The target is sulfite reductase from Alphaproteobacteria.

Target sequence: MSLQVVTANRLDDGLVVFLTSDGSWSENINDARTAEGKEAADALLAEASAPELDIVIVGPYLIDVEQQGSDLMPTKYREVLRTKGPSVREDLGYQAV

Starting minibinder sequence: SNFMTVREFLQAAKNSDDPAKFYRALIEMLDEAAKSNDALEVLKVLLELEEMLAVLEKHVRKKGQKVPDYLKREVDEGFKRVREKLAALQ

A model of the two together, with the target as the first chain:
Amino acid sequence: MSLQVVTANRLDDGLVVFLTSDGSWSENINDARTAEGKEAADALLAEASAPELDIVIVGPYLIDVEQQGSDLMPTKYREVLRTKGPSVREDLGYQAV
Amino acid sequence: SNFMTVREFLQAAKNSDDPAKFYRALIEMLDEAAKSNDALEVLKVLLELEEMLAVLEKHVRKKGQKVPDYLKREVDEGFKRVREKLAALQ
């Protein structure tokens, strides 16, 4: 049994977001709704995959987390990096439009 | 230098009728990432560019825009090179 949350990228600005208990999306993983066990996690992902969310987010998926006090910490390093917000590399090479 | 943040890039792409230039920009960013010898930097940029592509593709699809197949292939090749670089650094 694992504790999981749903993450995605916000369509408007590409930021990493997490599905909350009230159905909104927060940049703060600590606001995420958690699901324990496969059935709860599958239901949570199904909620995030609803057709009406097609204009809100991109690529919803489940990640494993651990509860550390009031904080949630992903168990995989690549997901920890995503919680830190935009890359520290400010120049992405694209010319100003 | 005159570079854009991820947010600025994607908002420009959302409002543009020329998706090809954003694909070309991704190719350039992938080429630059493949030159780095810092594994953590390469990993961070790789993850960010993957997410940027996913959002860009969704904007393109929703607007019914077309992107030449050779640009899609070049982006895929760029990601392969960055992943190979990351593997070599680890």

All structures and outcomes here were computed from models of the binding interface, and none was measured.

The first variant made the binder substitutions K21E+M29V+E51Q. K21 had only grazed target V97, and M29 target L92 and G93, whereas E51 had a hydrogen bond to target N9 and a salt bridge with target R82. The variant came out behind the starting design in the prediction. The model could not place it reliably on the target. Removing the charge that paired with R82 is a plausible cause, although E51Q was not tested alone.

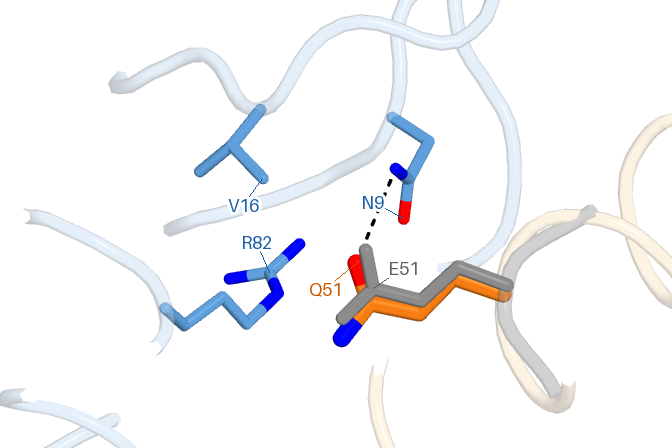
Binder E51Q with target N9, V16 and R82, showing the old side chain in gray, the new one in orange and target residues in blue. These views use one predicted model apiece and draw its polar contacts as dashes; some don't hold up in repeat predictions, and the text doesn't count them.

K14N+E32Q replaced a lysine that formed a salt bridge with target D12 and a glutamate in marginal contact with target R89. Predicted affinity was about the same. N14 found no lasting partner, while Q32 packed on target L92 and binder V6 on target P86. The added packing may have offset the lost salt bridge.

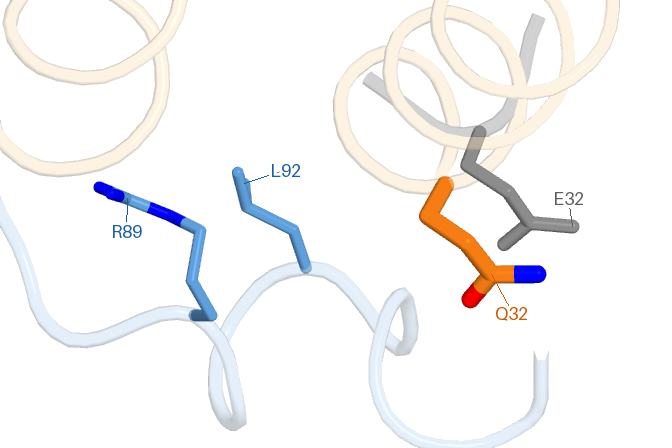
Binder E32Q beside target R89 and L92.

E48I put a branched hydrophobic side chain where glutamate had packed against target S87 and hydrogen-bonded to it. The modelled interface neither improved nor deteriorated. I48 only brushed target R89 and L92, and binder K21 settled against target V97. This suggests that the hydrogen bond contributed little in the starting design.

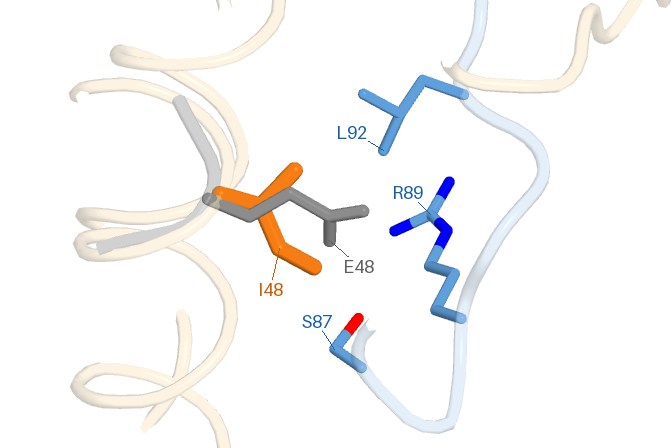
Binder E48I with target S87, R89 and L92.

V6L enlarged a residue in the binder's first helix that lightly touched target D13 and L92. By the model, this variant was about as likely to bind as the start. L6 made only glancing contact with target D13, G14, P86 and V88, and binder K21 again packed on target V97. The extra carbon apparently found no snug site.

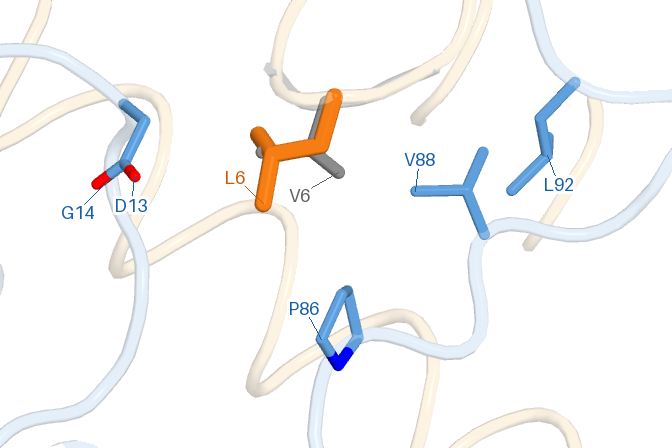
Binder V6L among target D13, G14, P86, V88 and L92.

E48D shortened the side chain that hydrogen-bonded to target S87 while keeping its charge. It came out level in the prediction and was not kept. D48 bonded to the S87 backbone, and binder V6 packed on target P86, so one polar contact seems to have stood in for another.

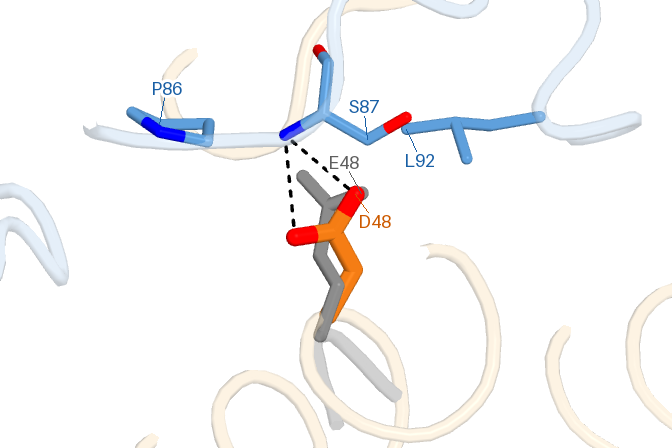
Binder E48D near target P86, S87 and L92.

E50W exchanged a glutamate in the binder's third helix, salt-bridged to target R78, for tryptophan. The substitution was predicted to weaken binding, and the start remained the working design. No dependable bound arrangement emerged. The lost charge pair, the bulk of the ring or both could have been responsible.

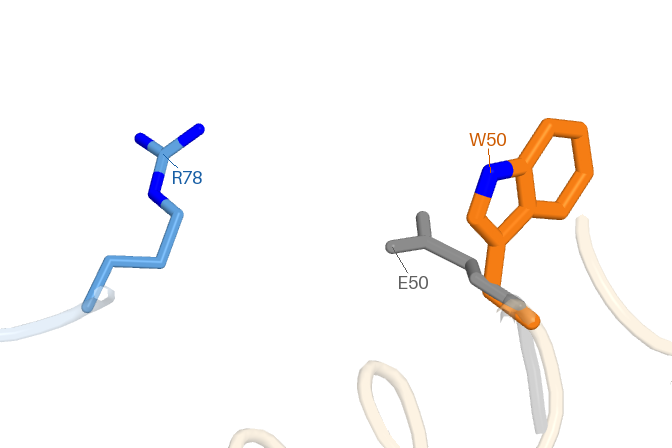
Binder E50W with target R78.

L40D+L47I changed two leucines on the third helix. L40 had rested on target Y77 and L81, and L47 on target R78 and L81. Predicted affinity increased greatly, and this became the working design. D40 kept the packing on Y77 and added a hydrogen bond to it, while I47 lay against target R78 and R82. Elsewhere, binder K21 gained packing on target V97, and binder E48 lost a hydrogen bond to target S87. A carboxylate suits a tyrosine hydroxyl, and isoleucine may fit the aliphatic stems of the arginines better, but the gain cannot be assigned to either substitution alone.

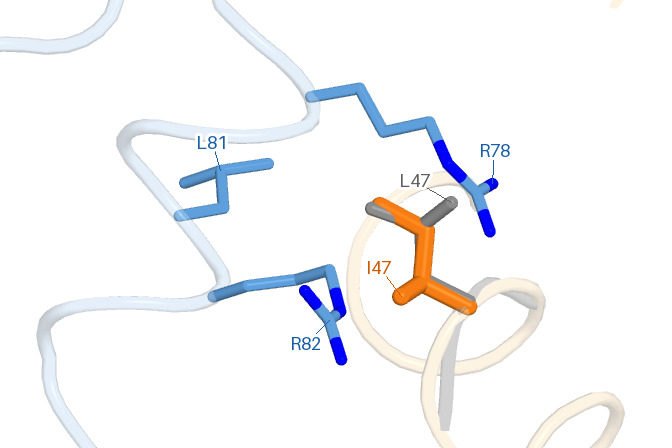
Binder L47I against target R78, L81 and R82.

In S1T+L43W+K44M, the original S1 had been at the fringe of target Q95, L43 had packed on target Y77 and L81, and K44 had also leaned on L81. The modelled interface deteriorated sharply. T1 stayed peripheral and M44 remained on L81, while W43 packed on target Y77 and R78. Binder I47 gained contact with target L81, but binder D40 no longer packed on Y77. The tryptophan may have crowded D40 away from the tyrosine, though its effect was not separated from the other changes.

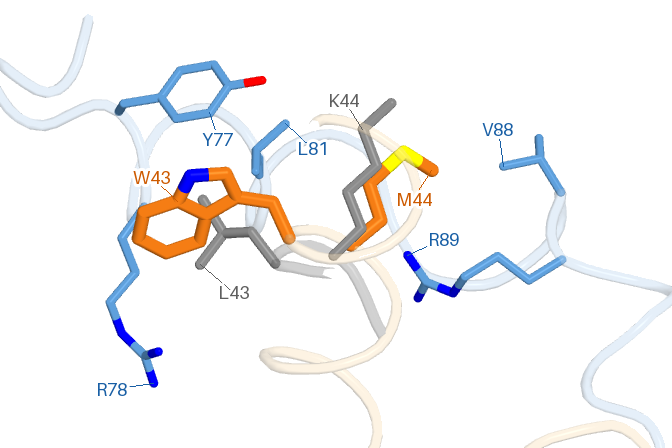
Binder L43W+K44M with target Y77, R78, L81, V88 and R89.

E48D was then made in the design carrying D40 and I47, where E48 packed on target S87 and bonded to its backbone. This variant came out ahead in the prediction and was carried forward. D48 preserved those contacts and also packed on target P86, and binder I47 picked up target L81. Since the same substitution had been neutral earlier, the shorter side chain probably helped only once the helix around it had changed.

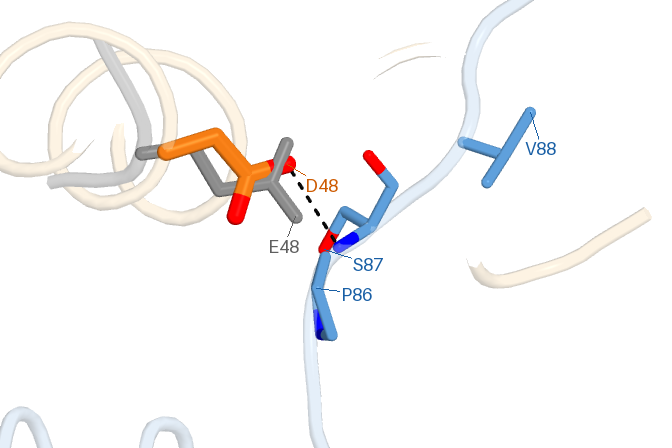
Binder E48D beside target P86, S87 and V88.

A25M+K44E+K62L altered an alanine that skimmed target Q95, a lysine lying on target L81 and S87, and a lysine salt-bridged to target D54. Predicted affinity hardly moved. The binder shifted on the target: M25 had no stable contact, E44 kept L81, and L62 only grazed target L11, D54 and I55. Binder D48 gained packing and a salt bridge with target R89, which binder E41 ceased to pack against. The salt bridge from binder R7 to target D13 and the hydrogen bond from binder D40 to target Y77 also disappeared. Gains and losses seem to have cancelled.

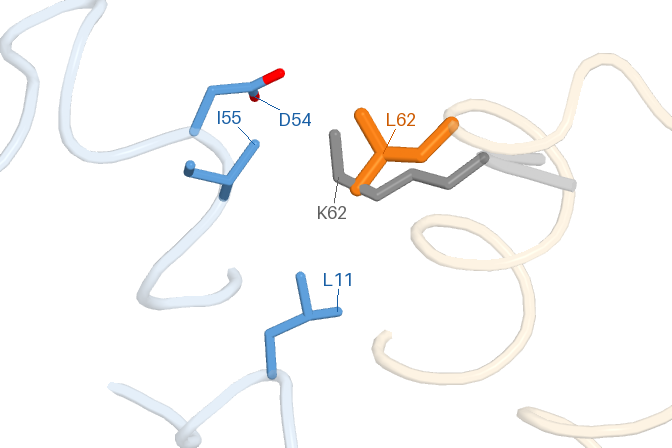
Binder K62L with target L11, D54 and I55.

L10V trimmed a first-helix residue in faint contact with target D13 and G14. The prediction showed no clear difference, so the working design stood. V10 packed on D13, binder V6 met target G14, and binder Q11 bonded to the backbone of target D12. These additions were apparently too minor to matter by themselves.

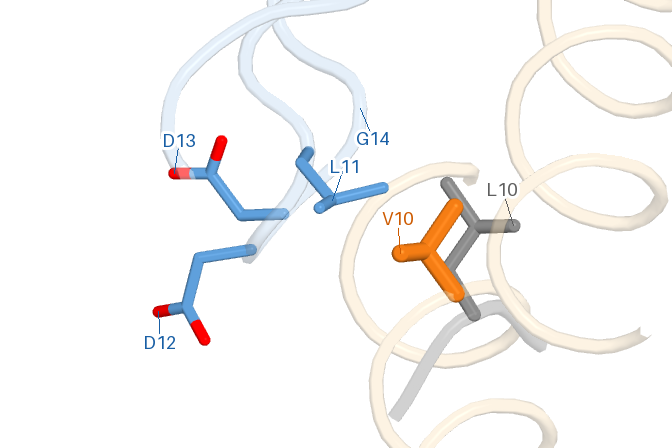
Binder L10V along target L11, D12, D13 and G14.

K62H replaced the lysine paired with target D54 by histidine. The modelled interface improved, and H62 joined the working design. It hydrogen-bonded to D54 and packed on both D54 and target I55. Binder R61 formed a salt bridge with D54, while binder K58 gave up its packing and backbone hydrogen bond there. The ring probably helped by combining a polar bond with packing, which leucine had not done, while R61 took over the charge pairing.

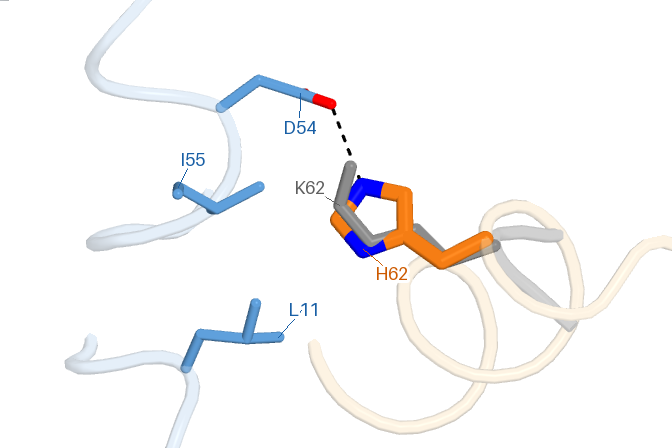
Binder K62H near target L11, D54 and I55.

R7K+I47T changed an arginine that lightly touched target D13 and L15, and the isoleucine seated on target R78, L81 and R82. By the model, the variant was far less likely to bind. K7 packed on D13, and T47 kept the arginines but lost L81. Binder R61 lost its salt bridge with target D54. New hydrogen bonds from binder M4, K44 and K58 to the backbone of target Y94, G85 and D54, respectively, did not compensate. A smaller, polar residue at a hydrophobic contact is the likely problem, though R7K may have contributed.

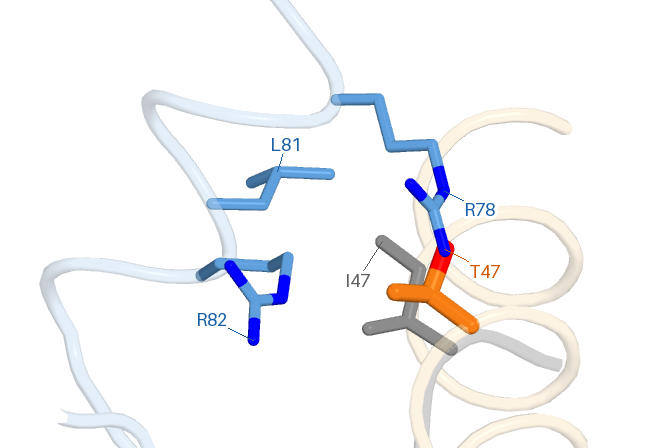
Binder I47T with target R78, L81 and R82.

Q11N shortened a glutamine that only just reached target D12. Predicted binding was essentially unchanged, and the variant was set aside. N11 had no persistent target contact, consistent with a position that contributes little directly.

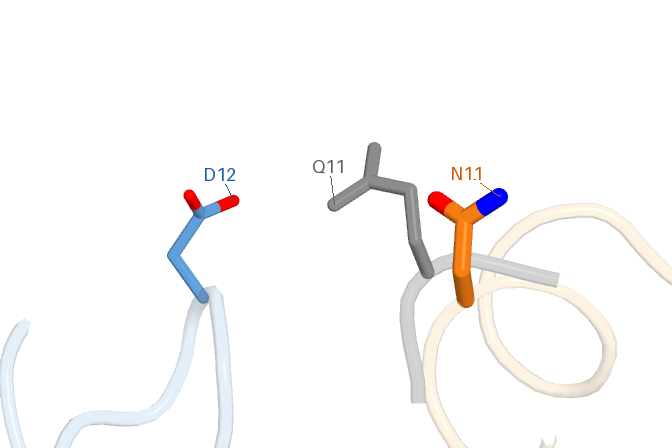
Binder Q11N and target D12.

V45Q+H62K replaced a valine at the edge of target L92 and the histidine that bonded to target D54 and packed on D54 and I55. Predicted affinity decreased. Q45 packed on L92, and K62 packed on target L11 and paired with D54. Binder K58 regained its earlier contacts with D54, and binder R61 lost its salt bridge. This largely undid the rearrangement seen with K62H alone, making the loss of histidine the likelier cause.

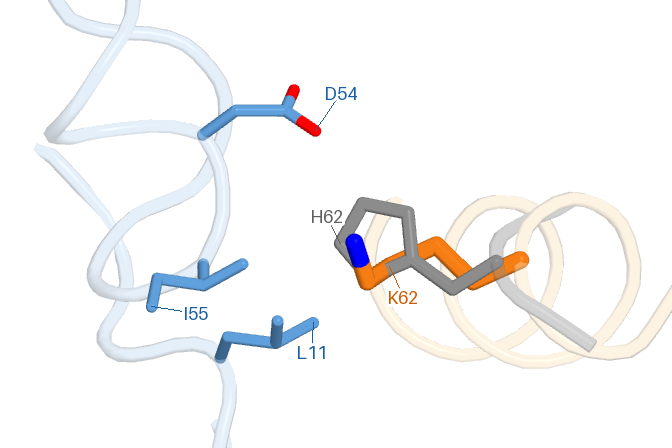
Binder H62K beside target L11, D54 and I55.

K21R+E32R+I47V combined two second-helix positions that lacked regular target contacts with the isoleucine on target R78, L81 and R82. It fell behind the working design in the prediction. R21 packed on target V97 and bonded to its backbone, R32 bonded to the backbone of target G93, and binder N2 made a backbone hydrogen bond with target A96. However, V47 lost L81, and binder D40 lost its hydrogen bond to target Y77. Valine, like threonine, may be too short to span this patch, although neither was tested alone.

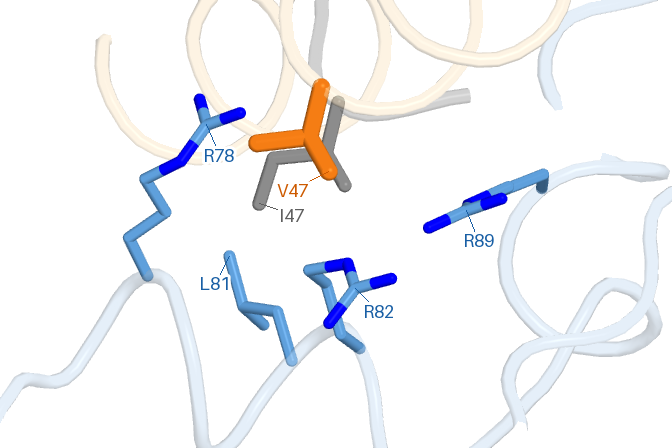
Binder I47V with target R78, L81, R82 and R89.

Q11Y+E41Y+K58W introduced three aromatic residues. Q11 had brushed target D12, and E41 had packed on target R89. K58 had lain across target L11 and V58, with a salt bridge to target D54 and a hydrogen bond to the backbone of target I57. The combination was predicted to weaken binding severely. Y11 found no steady partner, Y41 packed on target D91, and binder D48 reached target V88. W58 packed on target L11, D54 and I55 and bonded to the D54 backbone, but could not keep the salt bridge. Nearby, binder V55 and H59 lost packing on target V58 and L11, respectively, and binder R61 lost its pairing with D54. These clustered losses point toward the tryptophan without isolating it.

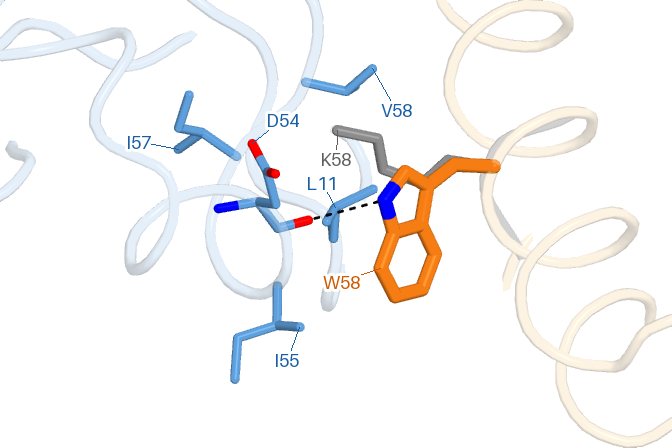
Binder K58W among target L11, D54, I55, I57 and V58.

M4F placed an aromatic ring in the binder's N-terminal loop, where methionine made slight contact with target Y94. The modelled interface deteriorated. F4 only skimmed target D91 and L92, and such light contacts do not explain the decline.

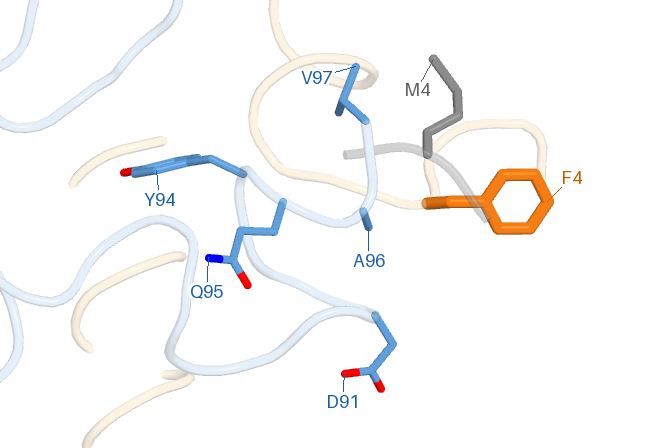
Binder M4F with target D91, Y94, Q95, A96 and V97.

L10V+Q11N+V45R changed three residues with only tenuous contacts: L10 with target D13 and G14, Q11 with target D12, and V45 with target L92. Predicted affinity increased, and all three were kept. V10 packed on D13 and G14, while N11 and R45 had no consistent partners. Binder V6 and R7 packed on target G14 and L15, respectively, and binder K14 bonded to the backbone of target D12. Binder E51 lost packing on target R82 but retained the salt bridge. The first helix may have seated more closely. L10V and Q11N had each been neutral alone, so the gain could reflect V45R or the combination.

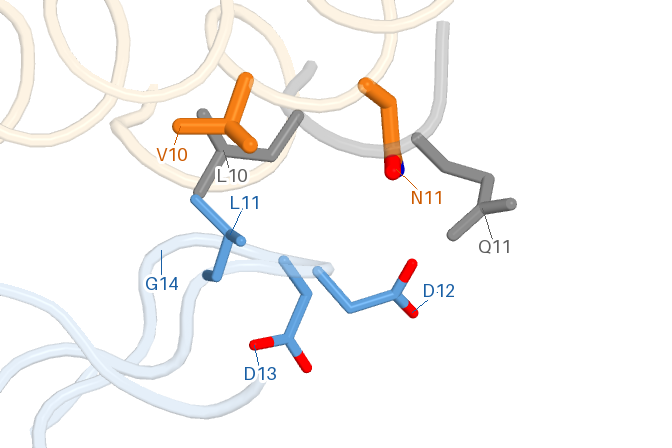
Binder L10V+Q11N along target L11, D12, D13 and G14.

That variant was the best overall. It carried L10V+Q11N+L40D+V45R+L47I+E48D+K62H, came out far ahead of the start in the prediction, and had a confidently modelled interface.

Final sequence: SNFMTVREFVNAAKNSDDPAKFYRALIEMLDEAAKSNDADEVLKRLIDLEEMLAVLEKHVRHKGQKVPDYLKREVDEGFKRVREKLAALQ

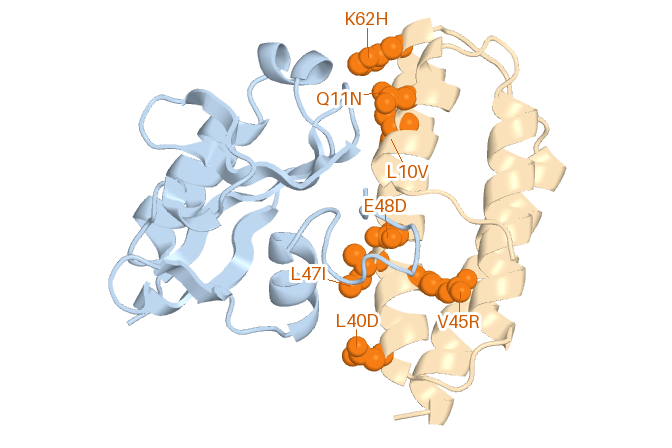
The whole final complex, with the target in pale blue, the binder in pale orange and the side chains that differ from the start as orange spheres.

The predictions favor a binder whose third helix carries most of the interface. Against target Y77, R78, L81 and R82, they favor medium-sized hydrophobic residues flanked by acids. Binder L43, I47 and the stem of K44 supply the packing, D40 hydrogen-bonds to target Y77, and E50 and E51 pair with target R78 and R82. Aspartate was preferred at binder position 48 once D40 and I47 were present, although it was not among the final design's main contacts.

Farther along, the predictions favor binder V55, K58 and H59 around target L11, with K58 also supplying a positive charge for target D54. Histidine at binder position 62 adds both a hydrogen bond to D54 and packing on target I55. On the first helix, the favored design sets compact V6 and V10 against the target's D13–G14 stretch, with R7 on target L15 and K14 paired with target D12. Binder F3 and T5 cover the target loop around G93.

The predictions argue against tryptophan at binder position 50 and phenylalanine at 4. On the weaker evidence of combined substitutions, they also disfavor neutralizing binder E51, shrinking I47, and placing tryptophan at 43 or 58. Extra hydrogen bonds at the periphery did not rescue predicted affinity when the central contacts were disturbed.